Designing a nanobody against a DUF433 domain-containing protein

How can a binder cover a surface on which nonpolar side chains lie among acidic groups and an arginine? Burying nonpolar atoms is generally favorable, but stripping water from a charge has a cost. This is the problem posed by a site of helices and loops on a DUF433 domain-containing protein from Hyphomicrobiales.

Target sequence: MGVDDVLSQDAAIMSGAVVFRGTRVPVSALFAYLGAGDSLDEFLLDFPTVEREQAETAIRLAGEDLERLVDKRAA

Starting nanobody: QVQLQESGGGLVQPGGSLRLSCAASGSEFPALSQGWYRQPPGKQREWVATIFVDLDTEYADSVKGRFAISRDNAKNTVYLQMNDLKPEDTAVYYCNAVVGYYKSWGQGTQVTVSS

Modelled complex:
Amino acid sequence: MGVDDVLSQDAAIMSGAVVFRGTRVPVSALFAYLGAGDSLDEFLLDFPTVEREQAETAIRLAGEDLERLVDKRAA
Amino acid sequence: QVQLQESGGGLVQPGGSLRLSCAASGSEFPALSQGWYRQPPGKQREWVATIFVDLDTEYADSVKGRFAISRDNAKNTVYLQMNDLKPEDTAVYYCNAVVGYYKSWGQGTQVTVSS
């Protein structure tokens, strides 16, 4: 499952913020919760329009992107 | 960091109305979302309503048509107008804001709907 399957960006939605596809929930809200020490379950409870699979995929993709950023700089 | 303070809770009879306020202060980026949540006695916290930075709103099915969320940008305050209150609306109500990659909760305000 790729980024285009779980996230979207449209200038007409949330002034172009990156949101979970099919919602107005910004992807940064997930990471605000996790960074504060809250569980994924708490995030999904508070933002029920987001599906668990979307959030789990976003977490995996973010980790992969962080690794890519380091790999680019190390070369 | 955004600090949130709720007010406007109290005791009300069934069928009555209350307006809750959530005042925001401190240094902040524009909030991407601000929401109201409630925790009934002995139960898990549940989502009530959200207002987004583009002013679109979403509501839990249990409150649609009775509650209205709004924001006054000049006062940095989010409101929850609660009409036709029922005993099942009894809870501590919390406001929440997501600003960038951070979130904040208010301290809560008690709403009790009882005859």

All structures here are models, and the effects on binding are computed estimates that no experiment has tested. Residues are numbered sequentially along each chain, not by an antibody scheme. Each trial alters the nanobody and is compared with the parent sequence, the best design so far; substitutions are carried forward only where stated.

1. What happens when Lys103Asn puts a short, neutral side chain into CDR3? Result: It is predicted to destabilize the complex greatly. Lys103 lies against target Tyr33 and forms a salt bridge with target Asp38, whereas the variant cannot be placed reliably. Asparagine probably lacks both the reach and the charge for this job.

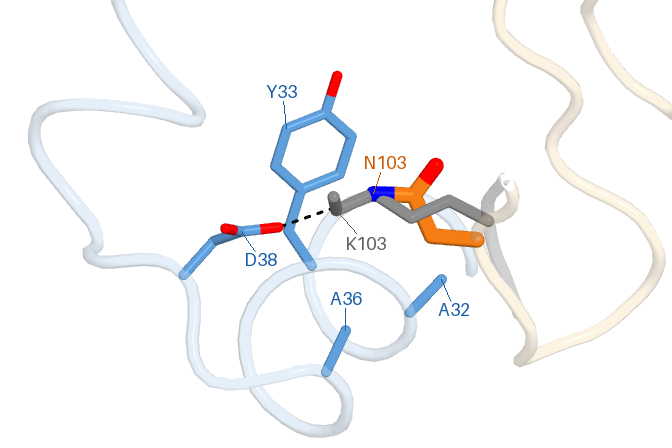
Lys103Asn near target Ala32, Tyr33, Ala36 and Asp38, with the old side chain gray, the new one orange and target residues blue. Here and below, any dashes link polar atoms that lie close in one sampled model; some don't hold up in repeat predictions, and the text doesn't count them.

2. How does Ser33Leu, which enlarges a CDR1 side chain, affect binding? Result: The substitution is predicted to be neutral. Serine only grazes target Phe47, while leucine rests against both Phe47 and Pro26. However, binder Phe52 loses its contact with target Val25, which may cancel the gain.

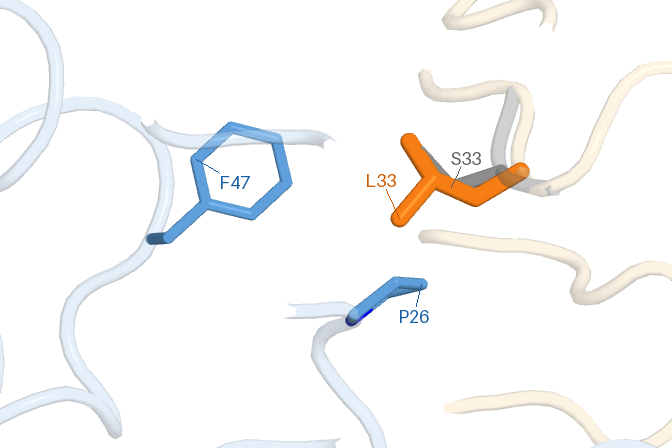
Ser33Leu beside target Pro26 and Phe47.

3. What follows from adding an aromatic ring to CDR3 through Asn96Tyr? Result: Binding is predicted to diminish sharply. Asn96 makes only marginal contact with target Tyr33, and the variant has no dependable binding geometry. The ring may be too large for the space, though the contacts cannot confirm this.

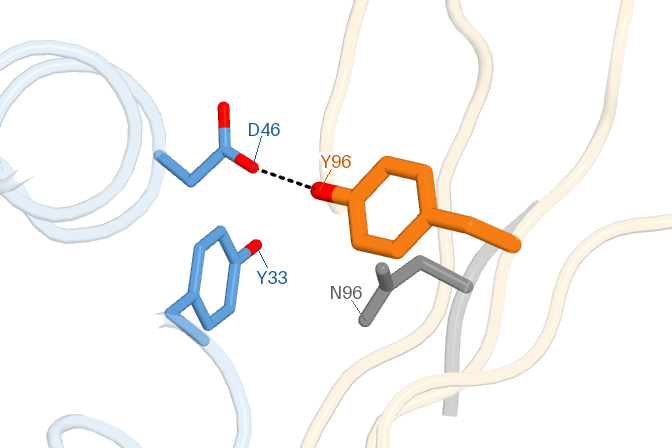
Asn96Tyr with target Tyr33 and Asp46.

4. What does Lys103Trp do by trading a charge for a broad ring? Result: It is predicted to be strongly deleterious. Lysine's contacts with target Tyr33 and Asp38 give way to an uncertain arrangement. Since neither asparagine nor tryptophan serves here, the position seems to need a flexible, positively charged side chain.

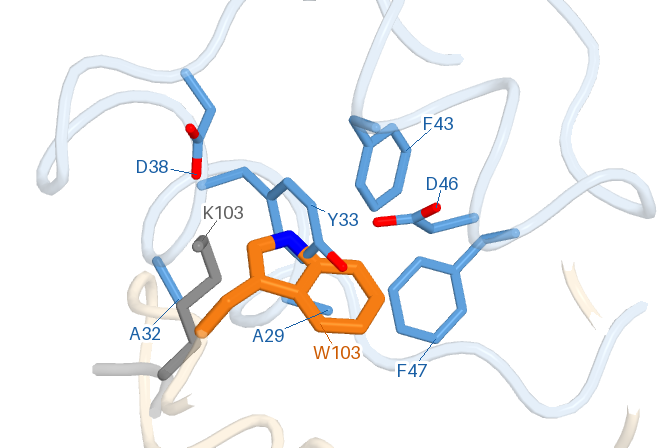
Lys103Trp laid onto the parent's pose, with nearby target residues including Tyr33, Asp38, Phe43 and Phe47.

5. How does the complex respond to Asp56Phe in CDR2? Result: This substitution is predicted to boost binding, and it enters the parent sequence. Aspartate both touches target Arg24 and forms a salt bridge with it; phenylalanine keeps the contact without the bridge. A ring can pair favorably with arginine and is easier to remove from water, which may explain the gain, especially as binder Asp54 already offers Arg24 a negative charge.

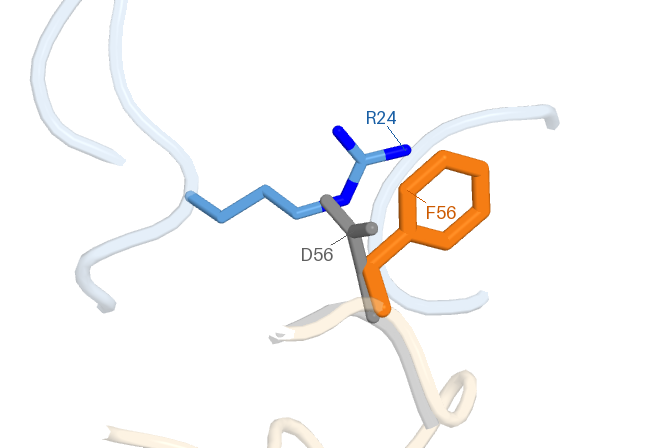
Asp56Phe next to target Arg24.

6. What is the effect of removing a CDR1 side chain with Ser33Gly? Result: The change is predicted to diminish binding. Serine's light touch on target Phe47 disappears, and glycine makes no lasting contact. A small gap or a more mobile backbone could be responsible.

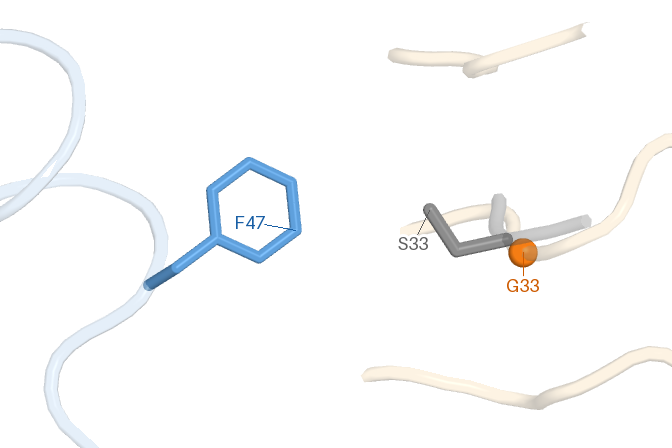
Ser33Gly near target Phe47.

7. How does Asp54Thr, a neutral, branched replacement in CDR2, fare? Result: It is predicted to destabilize the complex severely. Asp54 lies against target Met14, hydrogen-bonds to its backbone and forms a salt bridge with target Arg24. With threonine, the model finds no trustworthy placement. Aspartate plausibly anchors CDR2 to both target residues, and it supplies the parent's only remaining salt bridge to Arg24.

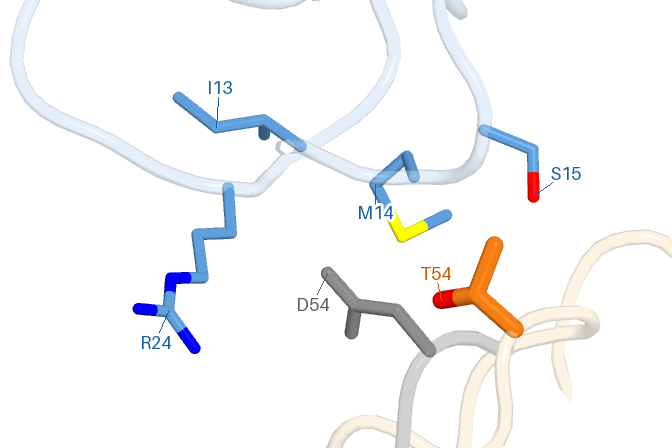
Asp54Thr among target Ile13, Met14, Ser15 and Arg24.

8. What if Phe52Glu brings another acid into CDR2? Result: A large loss of binding is predicted. Phe52 contacts target Met14, Arg24 and Val25. Glutamate keeps the first two and adds a salt bridge to Arg24, but misses Val25. Binder Trp47 also parts from target Pro48, and binder Asp54 no longer nestles against Met14. The new charge pair apparently cannot repay the lost packing.

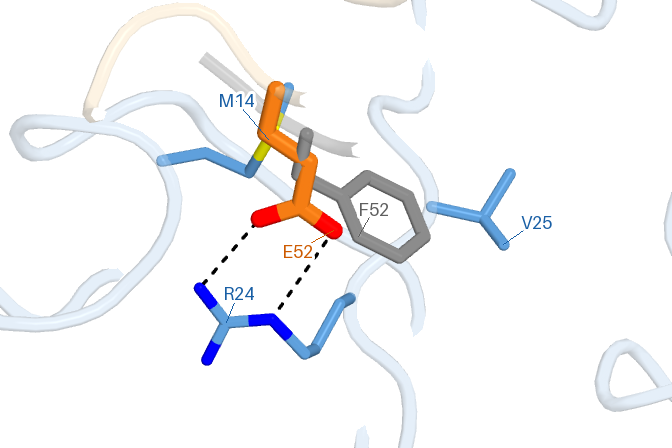
Phe52Glu with target Met14, Arg24 and Val25.

9. What comes of Tyr101Gly, which deletes a ring from CDR3? Result: It is predicted to be deleterious. Tyrosine covers target Ser28 and Phe31, whereas glycine only brushes target Ala32. Leaving that helical surface uncovered is the likely cost.

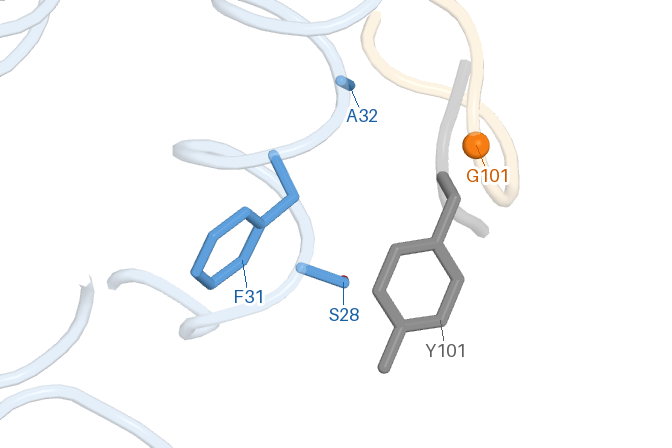
Tyr101Gly beside target Ser28, Phe31 and Ala32.

10. How does Tyr101Ser, with a hydroxyl on a short side chain, compare with the parent sequence? Result: Binding is predicted to diminish greatly. Serine also gives up target Ser28 and Phe31 for a faint contact with Ala32. In addition, the backbone of binder Gly100 loses its hydrogen bond to target Ser28, which may explain why the penalty exceeds that of glycine.

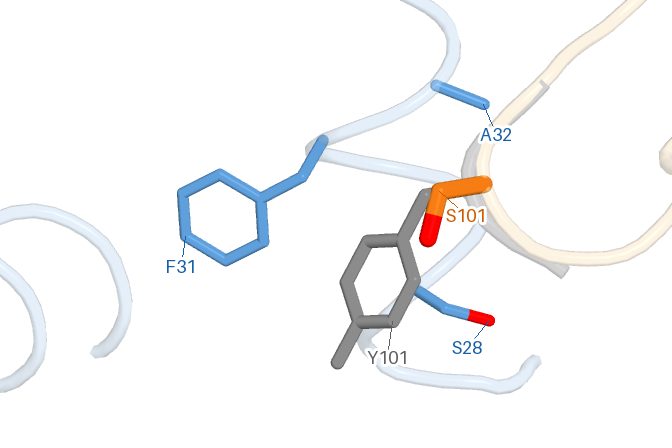
Tyr101Ser beside target Ser28, Phe31 and Ala32.

11. What happens when Asn96Arg adds a positive charge to CDR3? Result: The substitution is predicted to be highly deleterious. In the current parent, Asn96 hydrogen-bonds to target Tyr33. Arginine instead forms salt bridges with target Glu42 and Asp46, and the nanobody shifts. Binder Leu32 and Phe52 gain contact with target Phe47, but binder Tyr37 leaves target Asp46, moving its hydrogen bond to the backbone of target Leu45, and binder Gln44 loses its contact with Leu45. Together with the tyrosine variant, this suggests that large residues at position 96 disturb the wider fit.

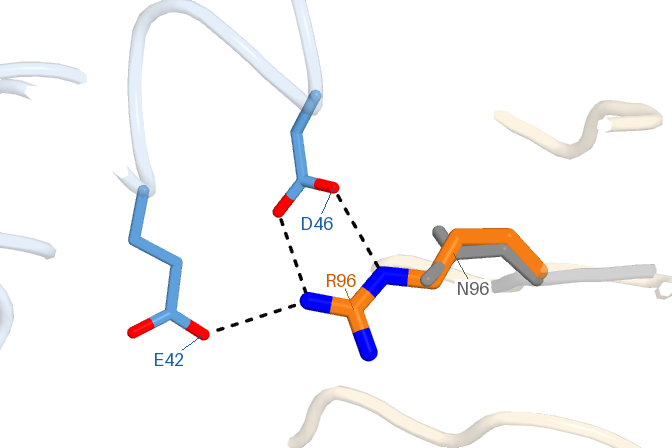
Asn96Arg with target Glu42 and Asp46, the parent nanobody laid onto the variant's pose.

12. What does a smaller ring do in Tyr101His? Result: It is predicted to destabilize the complex. Histidine still meets target Ser28 but no longer reaches Phe31. All three replacements lose Phe31, so tyrosine's value probably lies partly in spanning both target residues.

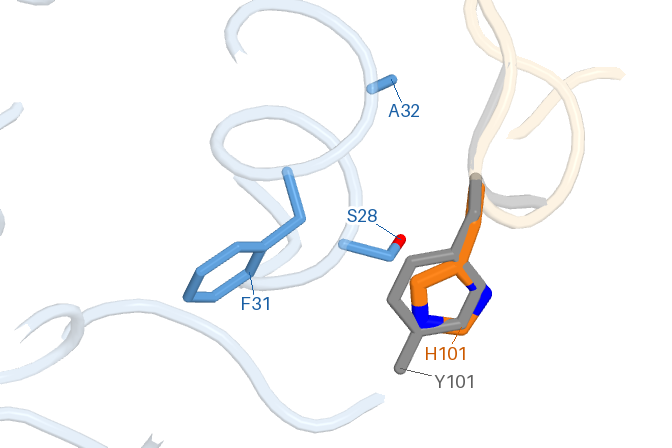
Tyr101His near target Ser28, Phe31 and Ala32.

13. How does Leu32Ile + Gly100Arg, altering CDR1 and CDR3 together, affect the complex? Result: The pair is predicted to diminish binding sharply. Isoleucine retains leucine's contact with target Pro26. Arginine loses glycine's backbone hydrogen bond to target Ser28 and merely skims Ser28 and Ala32. That loss is a plausible cause, but neither substitution is tested alone.

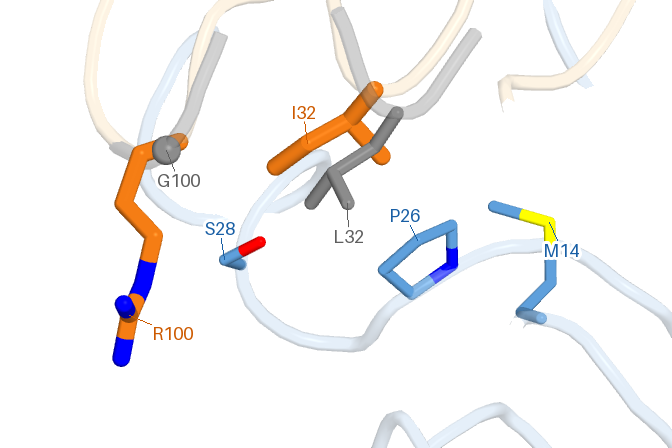
Leu32Ile + Gly100Arg with target Met14, Pro26 and Ser28.

14. What follows from exchanging one positive side chain for another in Lys103Arg? Result: It is predicted to stabilize the complex and is carried forward. Arginine preserves the salt bridge to target Asp38 and the contact with Tyr33, while also lying against target Ala32 and Ala36. Its longer side chain and flat tip seem to cover more of the helix without sacrificing the charge pair.

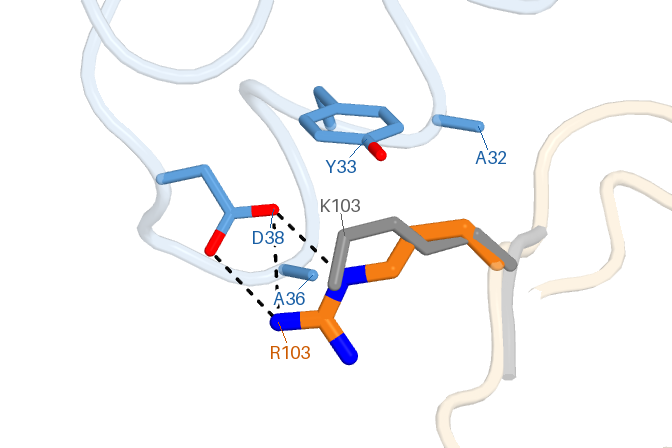
Lys103Arg among target Ala32, Tyr33, Ala36 and Asp38.

15. What is the effect of Ser33Thr + Val98Ile, each adding one carbon? Result: The combination is predicted to be beneficial, and both substitutions join the parent sequence. Threonine settles against target Pro26, where serine only grazed Phe47. Isoleucine keeps valine's contact with target Ala29 and extends to target Tyr33 and Phe47. Fuller nonpolar packing is a reasonable explanation, although the credit cannot be divided between the two.

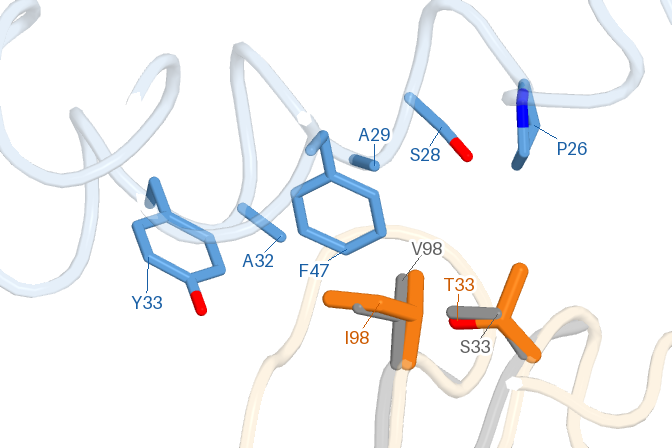
Ser33Thr + Val98Ile with target residues including Pro26, Ala29, Tyr33 and Phe47.

16. How does the complex respond when Phe56Gly removes a CDR2 side chain? Result: The change is predicted to be strongly deleterious. Phenylalanine rests on target Arg24, while glycine holds no consistent contact. Phenylalanine, aspartate and glycine together suggest that covering this arginine matters, and that simply removing the acid does not account for the earlier gain.

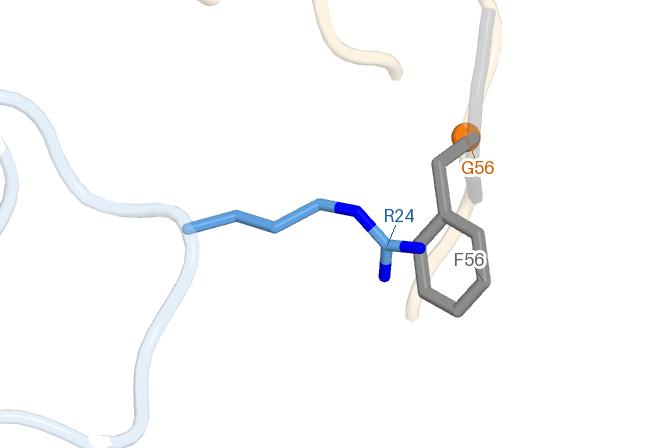
Phe56Gly next to target Arg24.

The best design overall comes from trial 15 and carries Ser33Thr + Asp56Phe + Val98Ile + Lys103Arg. Together these are predicted to boost binding greatly over the starting nanobody, and the interface is modeled with confidence.

Final sequence: QVQLQESGGGLVQPGGSLRLSCAASGSEFPALTQGWYRQPPGKQREWVATIFVDLFTEYADSVKGRFAISRDNAKNTVYLQMNDLKPEDTAVYYCNAIVGYYRSWGQGTQVTVSS

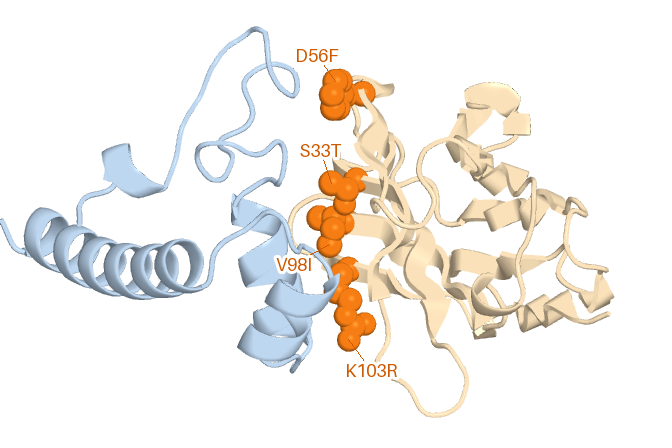
The whole final complex, with the target pale blue, the nanobody pale orange and the side chains that differ from the start shown as orange spheres.

What, then, does this target want from a binder? At the loop residues Met14 and Arg24 of the target, the predictions favor a CDR2 with aromatic rings at 52 and 56 around an aspartate at 54, which supplies both a salt bridge and a hydrogen bond to the backbone. Along the target's helical surface, they favor a CDR3 with a compact asparagine at 96, a backbone hydrogen bond from Gly100, a full-sized tyrosine at 101 and a long positive side chain, preferably arginine, at 103 to meet target Asp38.

Around target Pro26 and Phe47, the models prefer the modest joint enlargement to binder Thr33 and Ile98, alongside binder Leu32. Framework residues Tyr37, Gln44, Arg45, Trp47 and Trp105 complete the modeled interface against target Leu45, Asp46 and Pro48, although no trial varies them. The predictions argue against shrinking the contacting aromatics, neutralizing positions 54 or 103, placing bulky residues at 96, or adding a salt bridge at the expense of the surrounding fit.